Client: My target is a TF-B3 domain-containing protein from Acer, and the site mixes lysines, polar groups and exposed hydrophobic side chains. How does a nanobody cover the greasy parts while satisfying the polar ones?

The target sequence is: MASIFTKPLSKTDVSHRLAIPSKKLNEITTLSLGKKVRIPVIDATGRQWSFLLSTRNKGKFLKPVISGKEWLEFVKKKQLRKGDYITLCRETNQNKEVRFRIGIKYTGISIVLFGATIRTS

My starting nanobody is: EVQLQESGGGLVQAGGSLRLSCAASGSIVSENAMGWYRQAPGKQREVVAVIFPNGGTNYVDSVKGRFTISRDNAKNTVYLQMNSLKPEDTAVYYCNVIPDEDEELYEWGKGTLVTVSS

Predicted structure:
């Protein structure tokens, strides 16, 4: 399993779409520029998400992003905030099948209430 | 400041070939995703080909199979081999980095004009 990238989340990443480092796009997909593809990504609980990866070849920029309802639902379910970190990893099995995994590192403050962890920041 | 200089354009008949070159004045080609952009009259500048730091490449559908991006990291130079040219490929061609969200493009070169006649 190899890390593709780790980044801190910006406000835009949590509210609209996750910016992907352009230098790393080819490690995720060989999709033609200006096209969209759904990529299956597995989280730490084993849940699979179907993220929409696209390049916005509008004007002078490529600007790869993960966007759509699945990304926003992931943010909501995981209670992600600006400043939290995500890591996207790639693994290749013995059959050369590629799978993606997403990890989270929270940087905010939390409390425990009735046995549940609640993020306060 | 890094300067970008495009060359190799010209007038060619449909079906013909051209090879473009882009020389960078600094050591930026190996470390960045490098792109060829084109701008037809009255249109926005668009990316048509990218070469990534790992050497992988990608293209828009309209040029896939006809254009090939390559590089020589030691010479800080990016190339675009254009085959089976069509009149719709007529444009000024530019090179630059493909920036991330928080990065800026380098100052554009003058570009190199490619004219494809029918």
């Amino acid at each position: 399993m190899a890390s593709i990238f780790t980044k801190p989340l910006s406000k835009t990443d949590v509210s609209h779409r996750l910016a992907i480092p352009s230098k790393k796009l080819n490690e995720i997909t060989t999709l033609s520029l200006g096209k969209k593809v759904r990529i299956p990504v597995i989280d730490a609980t084993g849940r699979q998400w179907s993220f929409l990866l696209s390049t916005r070849n509008k004007g002078k920029f490529l600007k790869p992003v993960i966007s759509g309802k699945e990304w926003l639902e992931f943010v909501k379910k995981k209670q992600l905030r600006k400043g939290d970190y995500i890591t996207l990893c790639r693994e290749t099995n013995q059959n050369k099948e590629v799978r993606f995994r997403i990890g989270i590192k929270y940087t905010g403050i939390s409390i425990v209430l009735f046995g549940a962890t609640i993020r306060t920041s | 400041e890094v300067q970008l200089q495009e060359s190799g354009g010209g007038l060619v008949q449909a079906g013909g070939s051209l090879r473009l070159s882009c020389a960078a004045s600094g050591s930026i080609v190996s470390e960045n995703a490098m792109g060829w952009y084109r701008q037809a009259p009255g249109k926005q500048r668009e990316v048509v080909a990218v070469i990534f730091p790992n050497g992988g490449t990608n293209y828009v559908d309209s040029v896939k199979g006809r254009f090939t991006i390559s590089r020589d990291n030691a010479k800080n130079t990016v190339y675009l081999q254009m085959n089976s040219l069509k009149p719709e490929d007529t444009a000024v061609y530019y090179c630059n980095v493909i920036p991330d969200e928080d990065e800026e493009l380098y100052e554009w070169g003058k570009g190199t004009l490619v004219t494809v006649s029918s």

Consultant: Numbering sequentially along each chain, rather than by an antibody scheme, the binder's CDR2 lies against target N26 and L33, while CDR3 reaches target A19, P21, S22, F61 and L62. The framework adds contacts around target S32, K35 and K60. Nothing here is measured: the structures and the effect of every mutation are computed. Each design is compared with the reference, the best one so far.

Client: Is P53→F + D100→Y tolerated without loss of affinity?

Consultant: No, a large loss is predicted. In the reference, CDR2's P53 rests against target K23, and CDR3's D100 packs on target P21 and hydrogen-bonds to S22. With both aromatics there is no reliable pose, so neither can be singled out.

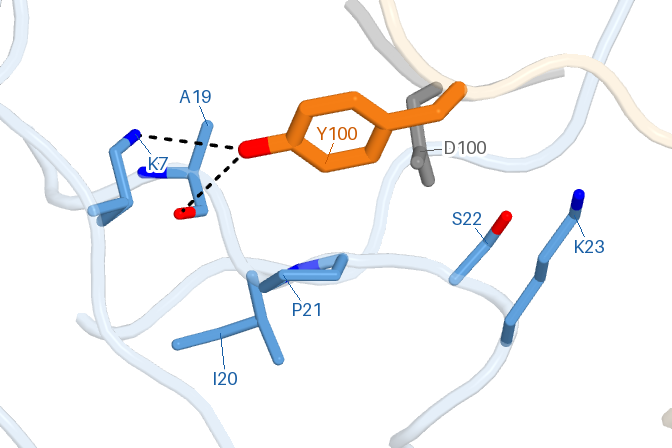
D100→Y near target P21, S22 and K23, with the old side chain gray, the new one orange and target residues blue. Each close-up shows one of several predicted models, with close polar atoms joined by dashes; the text goes by what most predictions agree on, which may be fewer bonds.

Client: Would ordering E101→D + L105→P give me a better binder?

Consultant: Yes, a better one is predicted, and it becomes the reference. In CDR3, E101 sits near the like-charged target D13, whereas the shorter aspartate forms a salt bridge with target R17. Proline at 105 gives up target K60 but keeps F61, which binder Y37 and W108 now also touch. Either mutation could be responsible.

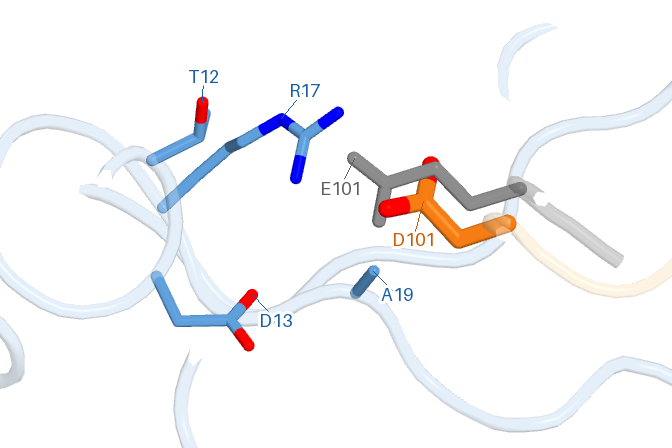
E101→D beside target D13, R17 and A19.

Client: How does I98→T + D101→N stack up against the reference?

Consultant: Far behind in predicted binding, with no dependable pose. CDR3's I98 normally packs against target S22 and L62, and D101 pairs with target R17. Shrinking a hydrophobic contact and removing a charge could each contribute.

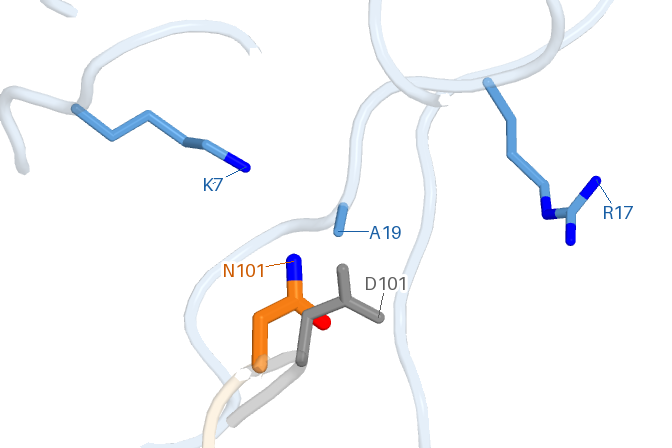
D101→N with target K7, R17 and A19.

Client: What is the expected outcome of P105→L alone?

Consultant: Binding is likely impaired. Leucine still touches target F61, but binder W108 loses that contact and D101 loses its bridge to target R17, despite new hydrogen bonds to target S22. This reversal isolates the proline's value, which may lie in shaping CDR3 for its neighbours.

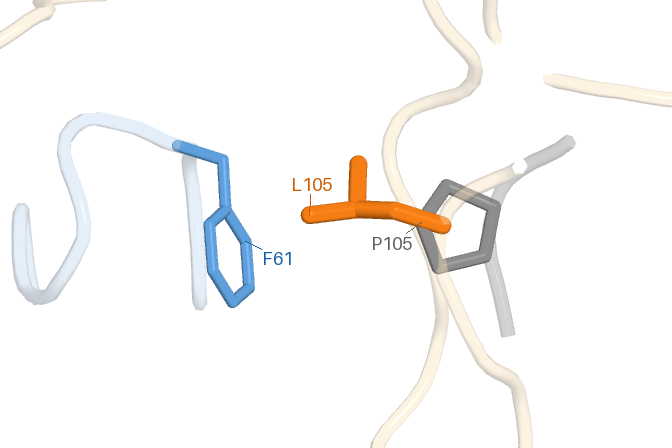
P105→L next to target F61.

Client: Is D100→P tolerated?

Consultant: No, predicted affinity falls sharply. Here the aspartate packs on target P21, hydrogen-bonds to the S22 backbone and forms a salt bridge with K23. Proline merely grazes S22, and the binder's bridge to target R17 goes too. Proline has no polar side chain and restricts the backbone, both plausible costs at this spot.

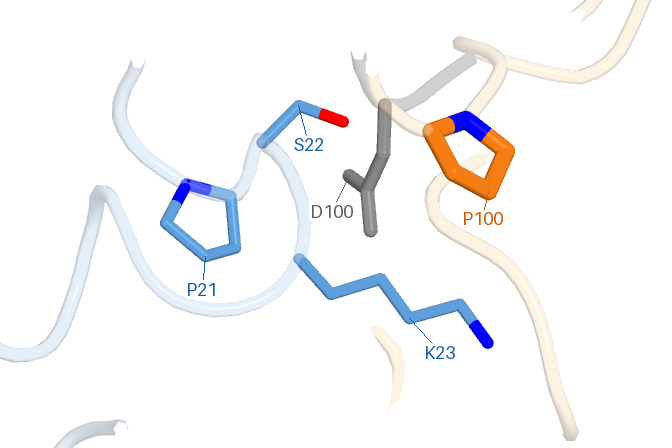
D100→P facing target P21, S22 and K23.

Client: Would A33→I + N58→Q be a better order?

Consultant: No, it is predicted to bind much worse. Isoleucine in CDR1 presses on target S22 and K23, which alanine hardly reaches. In CDR2, the longer glutamine moves a hydrogen bond from the backbone of target L31 to that of T29. Framework packing on target F61 and L62 drops away, suggesting that the added bulk shifts the fit.

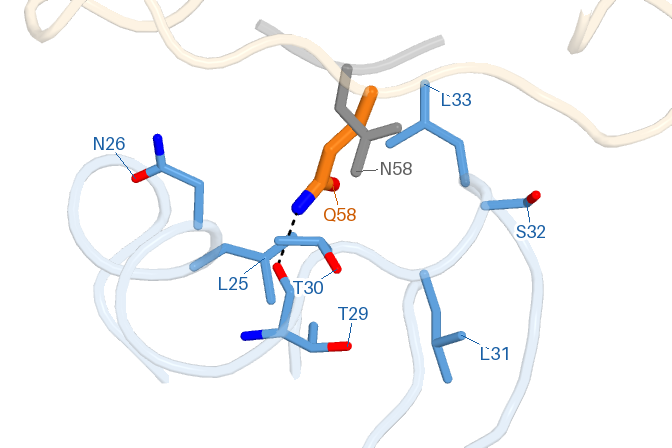
N58→Q among target T29, L31 and L33.

Client: Where does N32→Y + P99→N stand?

Consultant: Far behind in the predictions, without a trustworthy pose. CDR1's N32 only brushes target K23, while CDR3's P99 packs on target F61 and hydrogen-bonds to S22 through its backbone. Losing the proline is a plausible cause, but the tyrosine could also interfere.

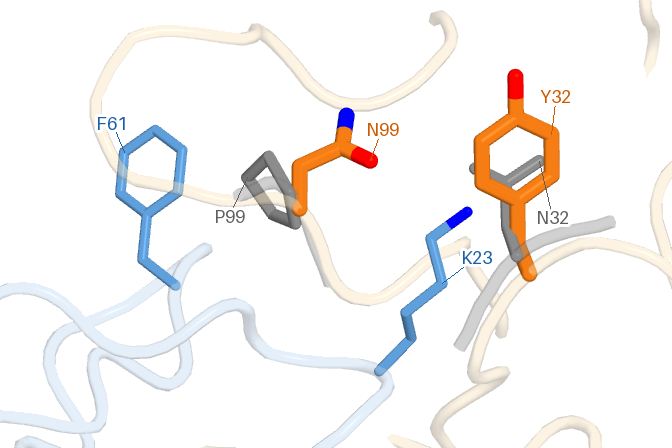
N32→Y and P99→N with target K23 and F61.

Client: What should I expect from N58→K + D100→N?

Consultant: Binding is likely much impaired, and no convincing pose emerges. The mutations replace the asparagine bonded to target L31's backbone and neutralize the partner of target K23. Both make the binder more positive, which may suit this lysine-rich site poorly.

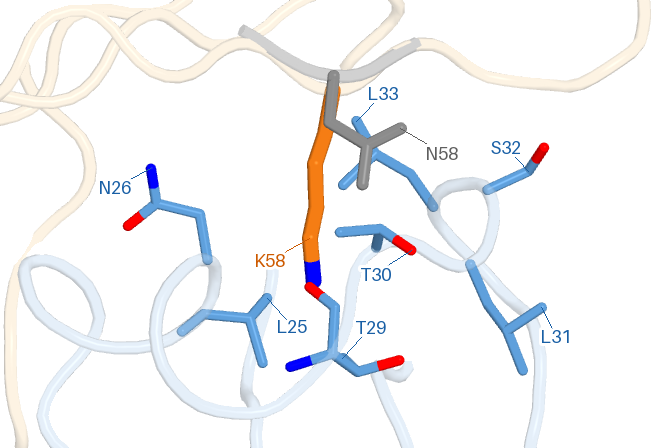
N58→K, laid onto the earlier design's pose, near target L31, S32 and L33.

Client: Can the binder take Y59→L + D101→S without losing affinity?

Consultant: No, a loss is predicted. CDR2 position 59 bonds to target L33 backbone to backbone, and leucine preserves that. Serine at 101 loses the bridge to target R17 and most of the contact with A19. That is the more visible change, though it isn't isolated.

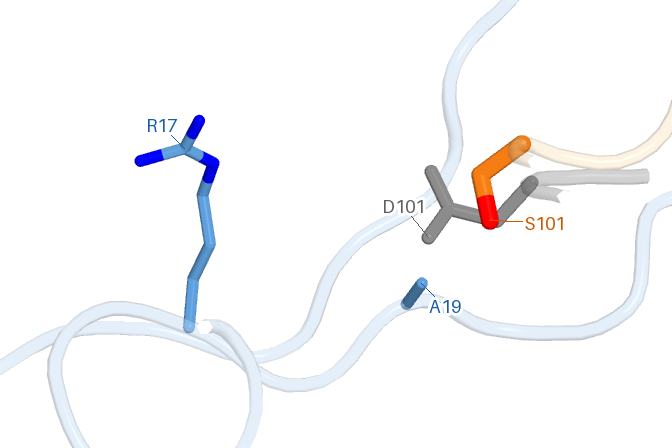
D101→S near target R17 and A19.

Client: Would G56→T + I98→S give me a better binder?

Consultant: No, a much worse one is expected. Threonine in CDR2 gains a hydrogen bond and packing with target N26. Serine at 98 still touches target L62, but trades packing on S22 for a backbone hydrogen bond, and binder V47 loses its bond to target N57. Both designs with a smaller, polar residue at 98 fare badly, hinting that hydrophobic bulk matters there.

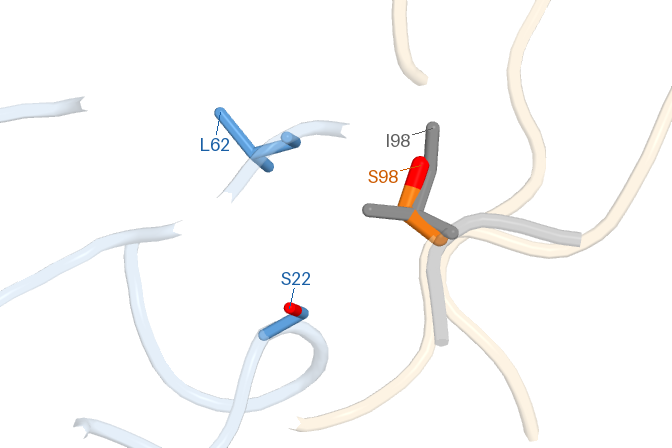
I98→S beside target S22 and L62.

Client: How does N58→G + E103→A compare?

Consultant: Its predicted binding is far behind. Glycine has no side chain to bond with target L31 or cover L33, and alanine removes CDR3 E103's salt bridge to target K23. Binder D101 also swings from target R17 toward K7. The cost can't be divided between the two mutations.

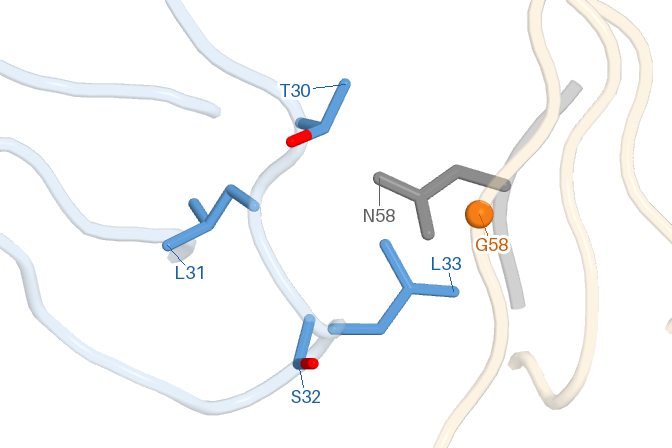
N58→G with target L31, S32 and L33.

Client: Give me the expected outcome of V50→M + G56→T.

Consultant: Likely impaired. In CDR2, methionine extends valine's contact with target L33 to L62, and threonine hydrogen-bonds to target N26. However, binder N54 loses its own bond to N26, D101 loses target R17, and W108 leaves target F61. The new contacts seem to come at the expense of existing ones.

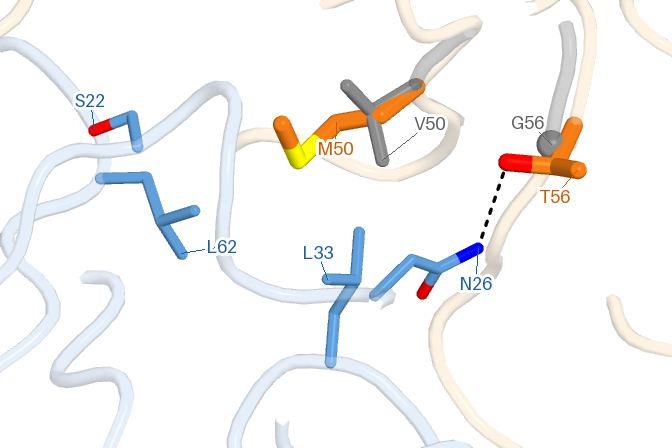
V50→M and G56→T with target N26, L33 and L62.

Client: Is Y59→M + D100→Y tolerated?

Consultant: Yes, predicted affinity is about unchanged, and the reference stays. Methionine keeps the backbone bond to target L33. Tyrosine gives up aspartate's polar contacts with target S22 and K23, but lies across A19, I20 and P21 and hydrogen-bonds to K7, which may compensate. This casts suspicion on P53→F in the first design, although the surrounding sequence differs.

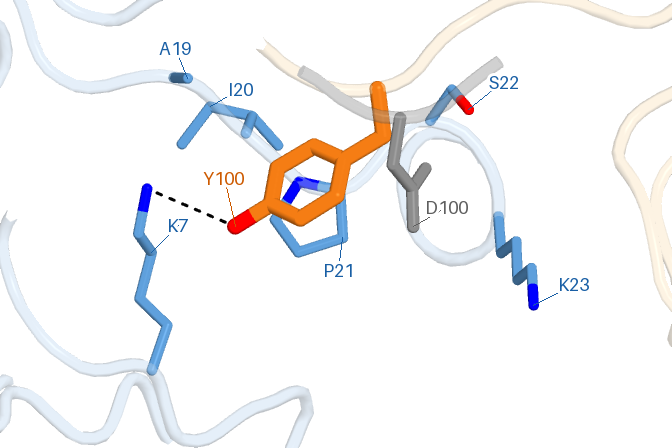
D100→Y with target K7, A19, I20 and P21.

Client: Would ordering N58→S + D101→P improve on what I have?

Consultant: Yes, it is predicted to bind better and becomes the reference. Serine retains asparagine's bond to the target L31 backbone and its packing on L33. Proline gives up the bridge to target R17 but packs on A19 and I20, while binder D100 gains contacts with target K23. The bridge is therefore dispensable here. A stiffer loop may help, though neither mutation is isolated.

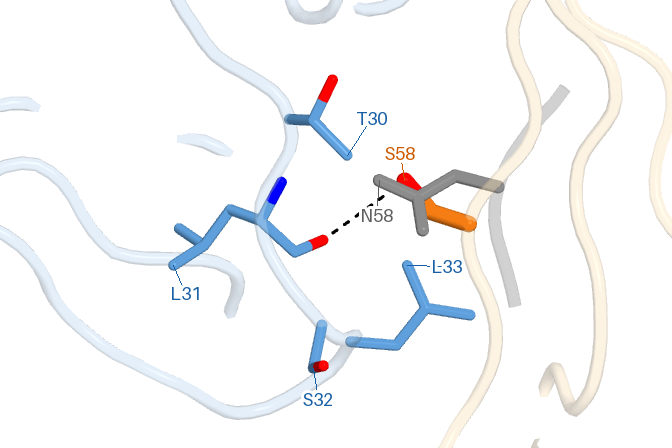
N58→S beside target L31, S32 and L33.

Client: How does E31→T stack up?

Consultant: Roughly level in predicted binding, so it isn't carried forward. Both residues only skim target K23 from CDR1, which suggests that this side chain contributes little.

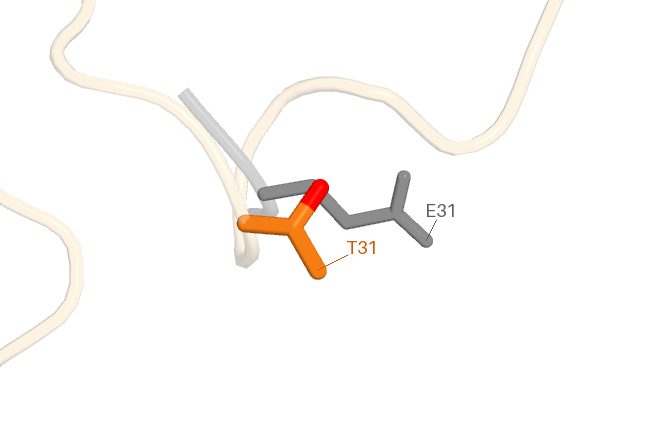
E31→T, with no target residue close enough to be drawn.

Client: What outcome is expected for D100→E?

Consultant: Binding is likely improved, making this the reference. Glutamate keeps the hydrogen bonds to the backbones of target S22 and K23 and adds packing on S22, although the salt bridge to K23 disappears. Binder E31 gains a backbone bond to K23, while P101 leaves target I20. The extra methylene may let the carboxylate settle more comfortably at the start of this target helix, where backbone NH groups are typically exposed.

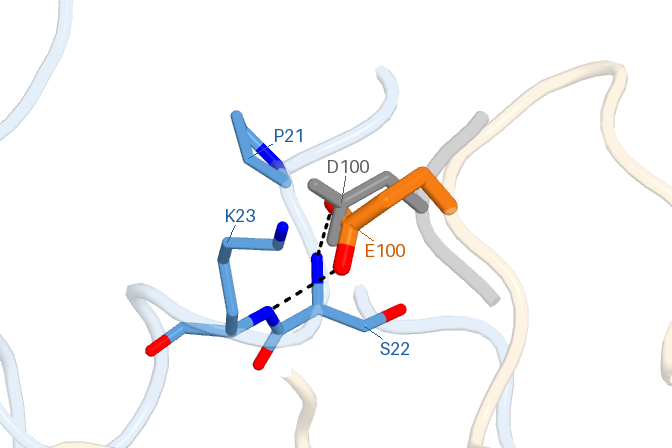
D100→E against target P21, S22 and K23.

Client: Is P53→Y + P101→S tolerated?

Consultant: No, the predicted loss is large, with no reliable pose. P53 packs on target K23, and P101 on target A19 and P21. Replacing both prolines may loosen two loops at once, and the aromatic at 53 may also crowd the target.

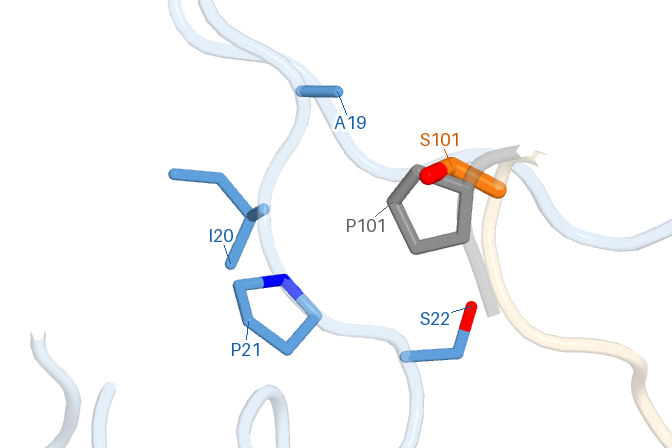
P101→S near target A19, I20 and P21.

Client: Would F52→S + T57→S give me a better binder?

Consultant: No, it is expected to be far worse, and no credible pose is found. In CDR2, F52 covers target L25 and N26, whereas T57 scarcely reaches target N26 and T30. Losing the aromatic ring is the likelier cause, though it isn't tested alone.

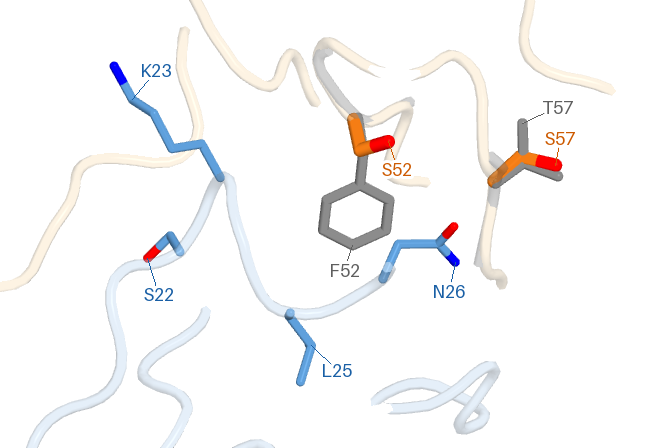
F52→S and T57→S, laid onto the earlier design's pose, near target L25 and N26.

Client: Which design comes out best overall?

Consultant: The one carrying N58→S + D100→E + E101→P + L105→P relative to the start. It is predicted to bind far better than the starting nanobody, with a confidently modelled interface.

Its sequence is: EVQLQESGGGLVQAGGSLRLSCAASGSIVSENAMGWYRQAPGKQREVVAVIFPNGGTSYVDSVKGRFTISRDNAKNTVYLQMNSLKPEDTAVYYCNVIPEPDEEPYEWGKGTLVTVSS

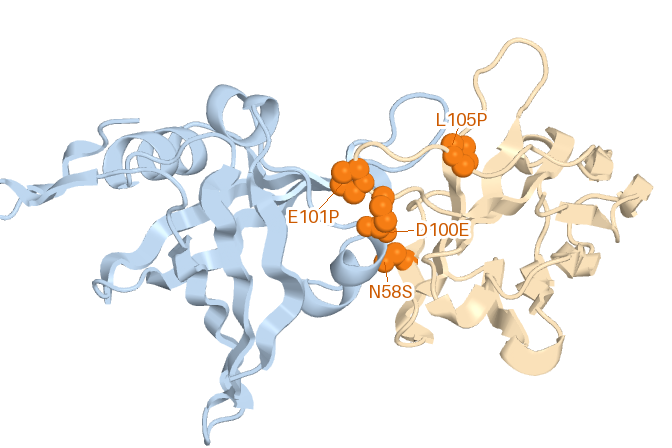
The final complex, with the target pale blue, the binder pale orange and side chains that differ from the start as orange spheres.

Client: So what does this target want from a binder?

Consultant: The predictions favor a proline-rich CDR3 with hydrophobic I98 against target L62, P99 and P105 against target F61, and P101 over target A19 and P21. At binder position 100 they favor glutamate, bonding to the backbone of target S22 and K23. The evidence for P105 and E100 is the cleanest, since it comes from single mutations.

In CDR2, they favor keeping aromatic F52 over target L25 and N26, compact P53 against K23, and a short polar side chain at 58 to reach the target L31 backbone. Binder position 59 holds target L33 through its backbone. Framework V47 and V60 also cover L33, and binder D61 pairs with target K35, though these are never varied.

They argue against proline at 100 and, less firmly because the mutations come in pairs, against aromatics at 53, small polar residues at 52 or 98, and glutamine, lysine or glycine at 58. Extra contacts that displace existing ones are also best avoided.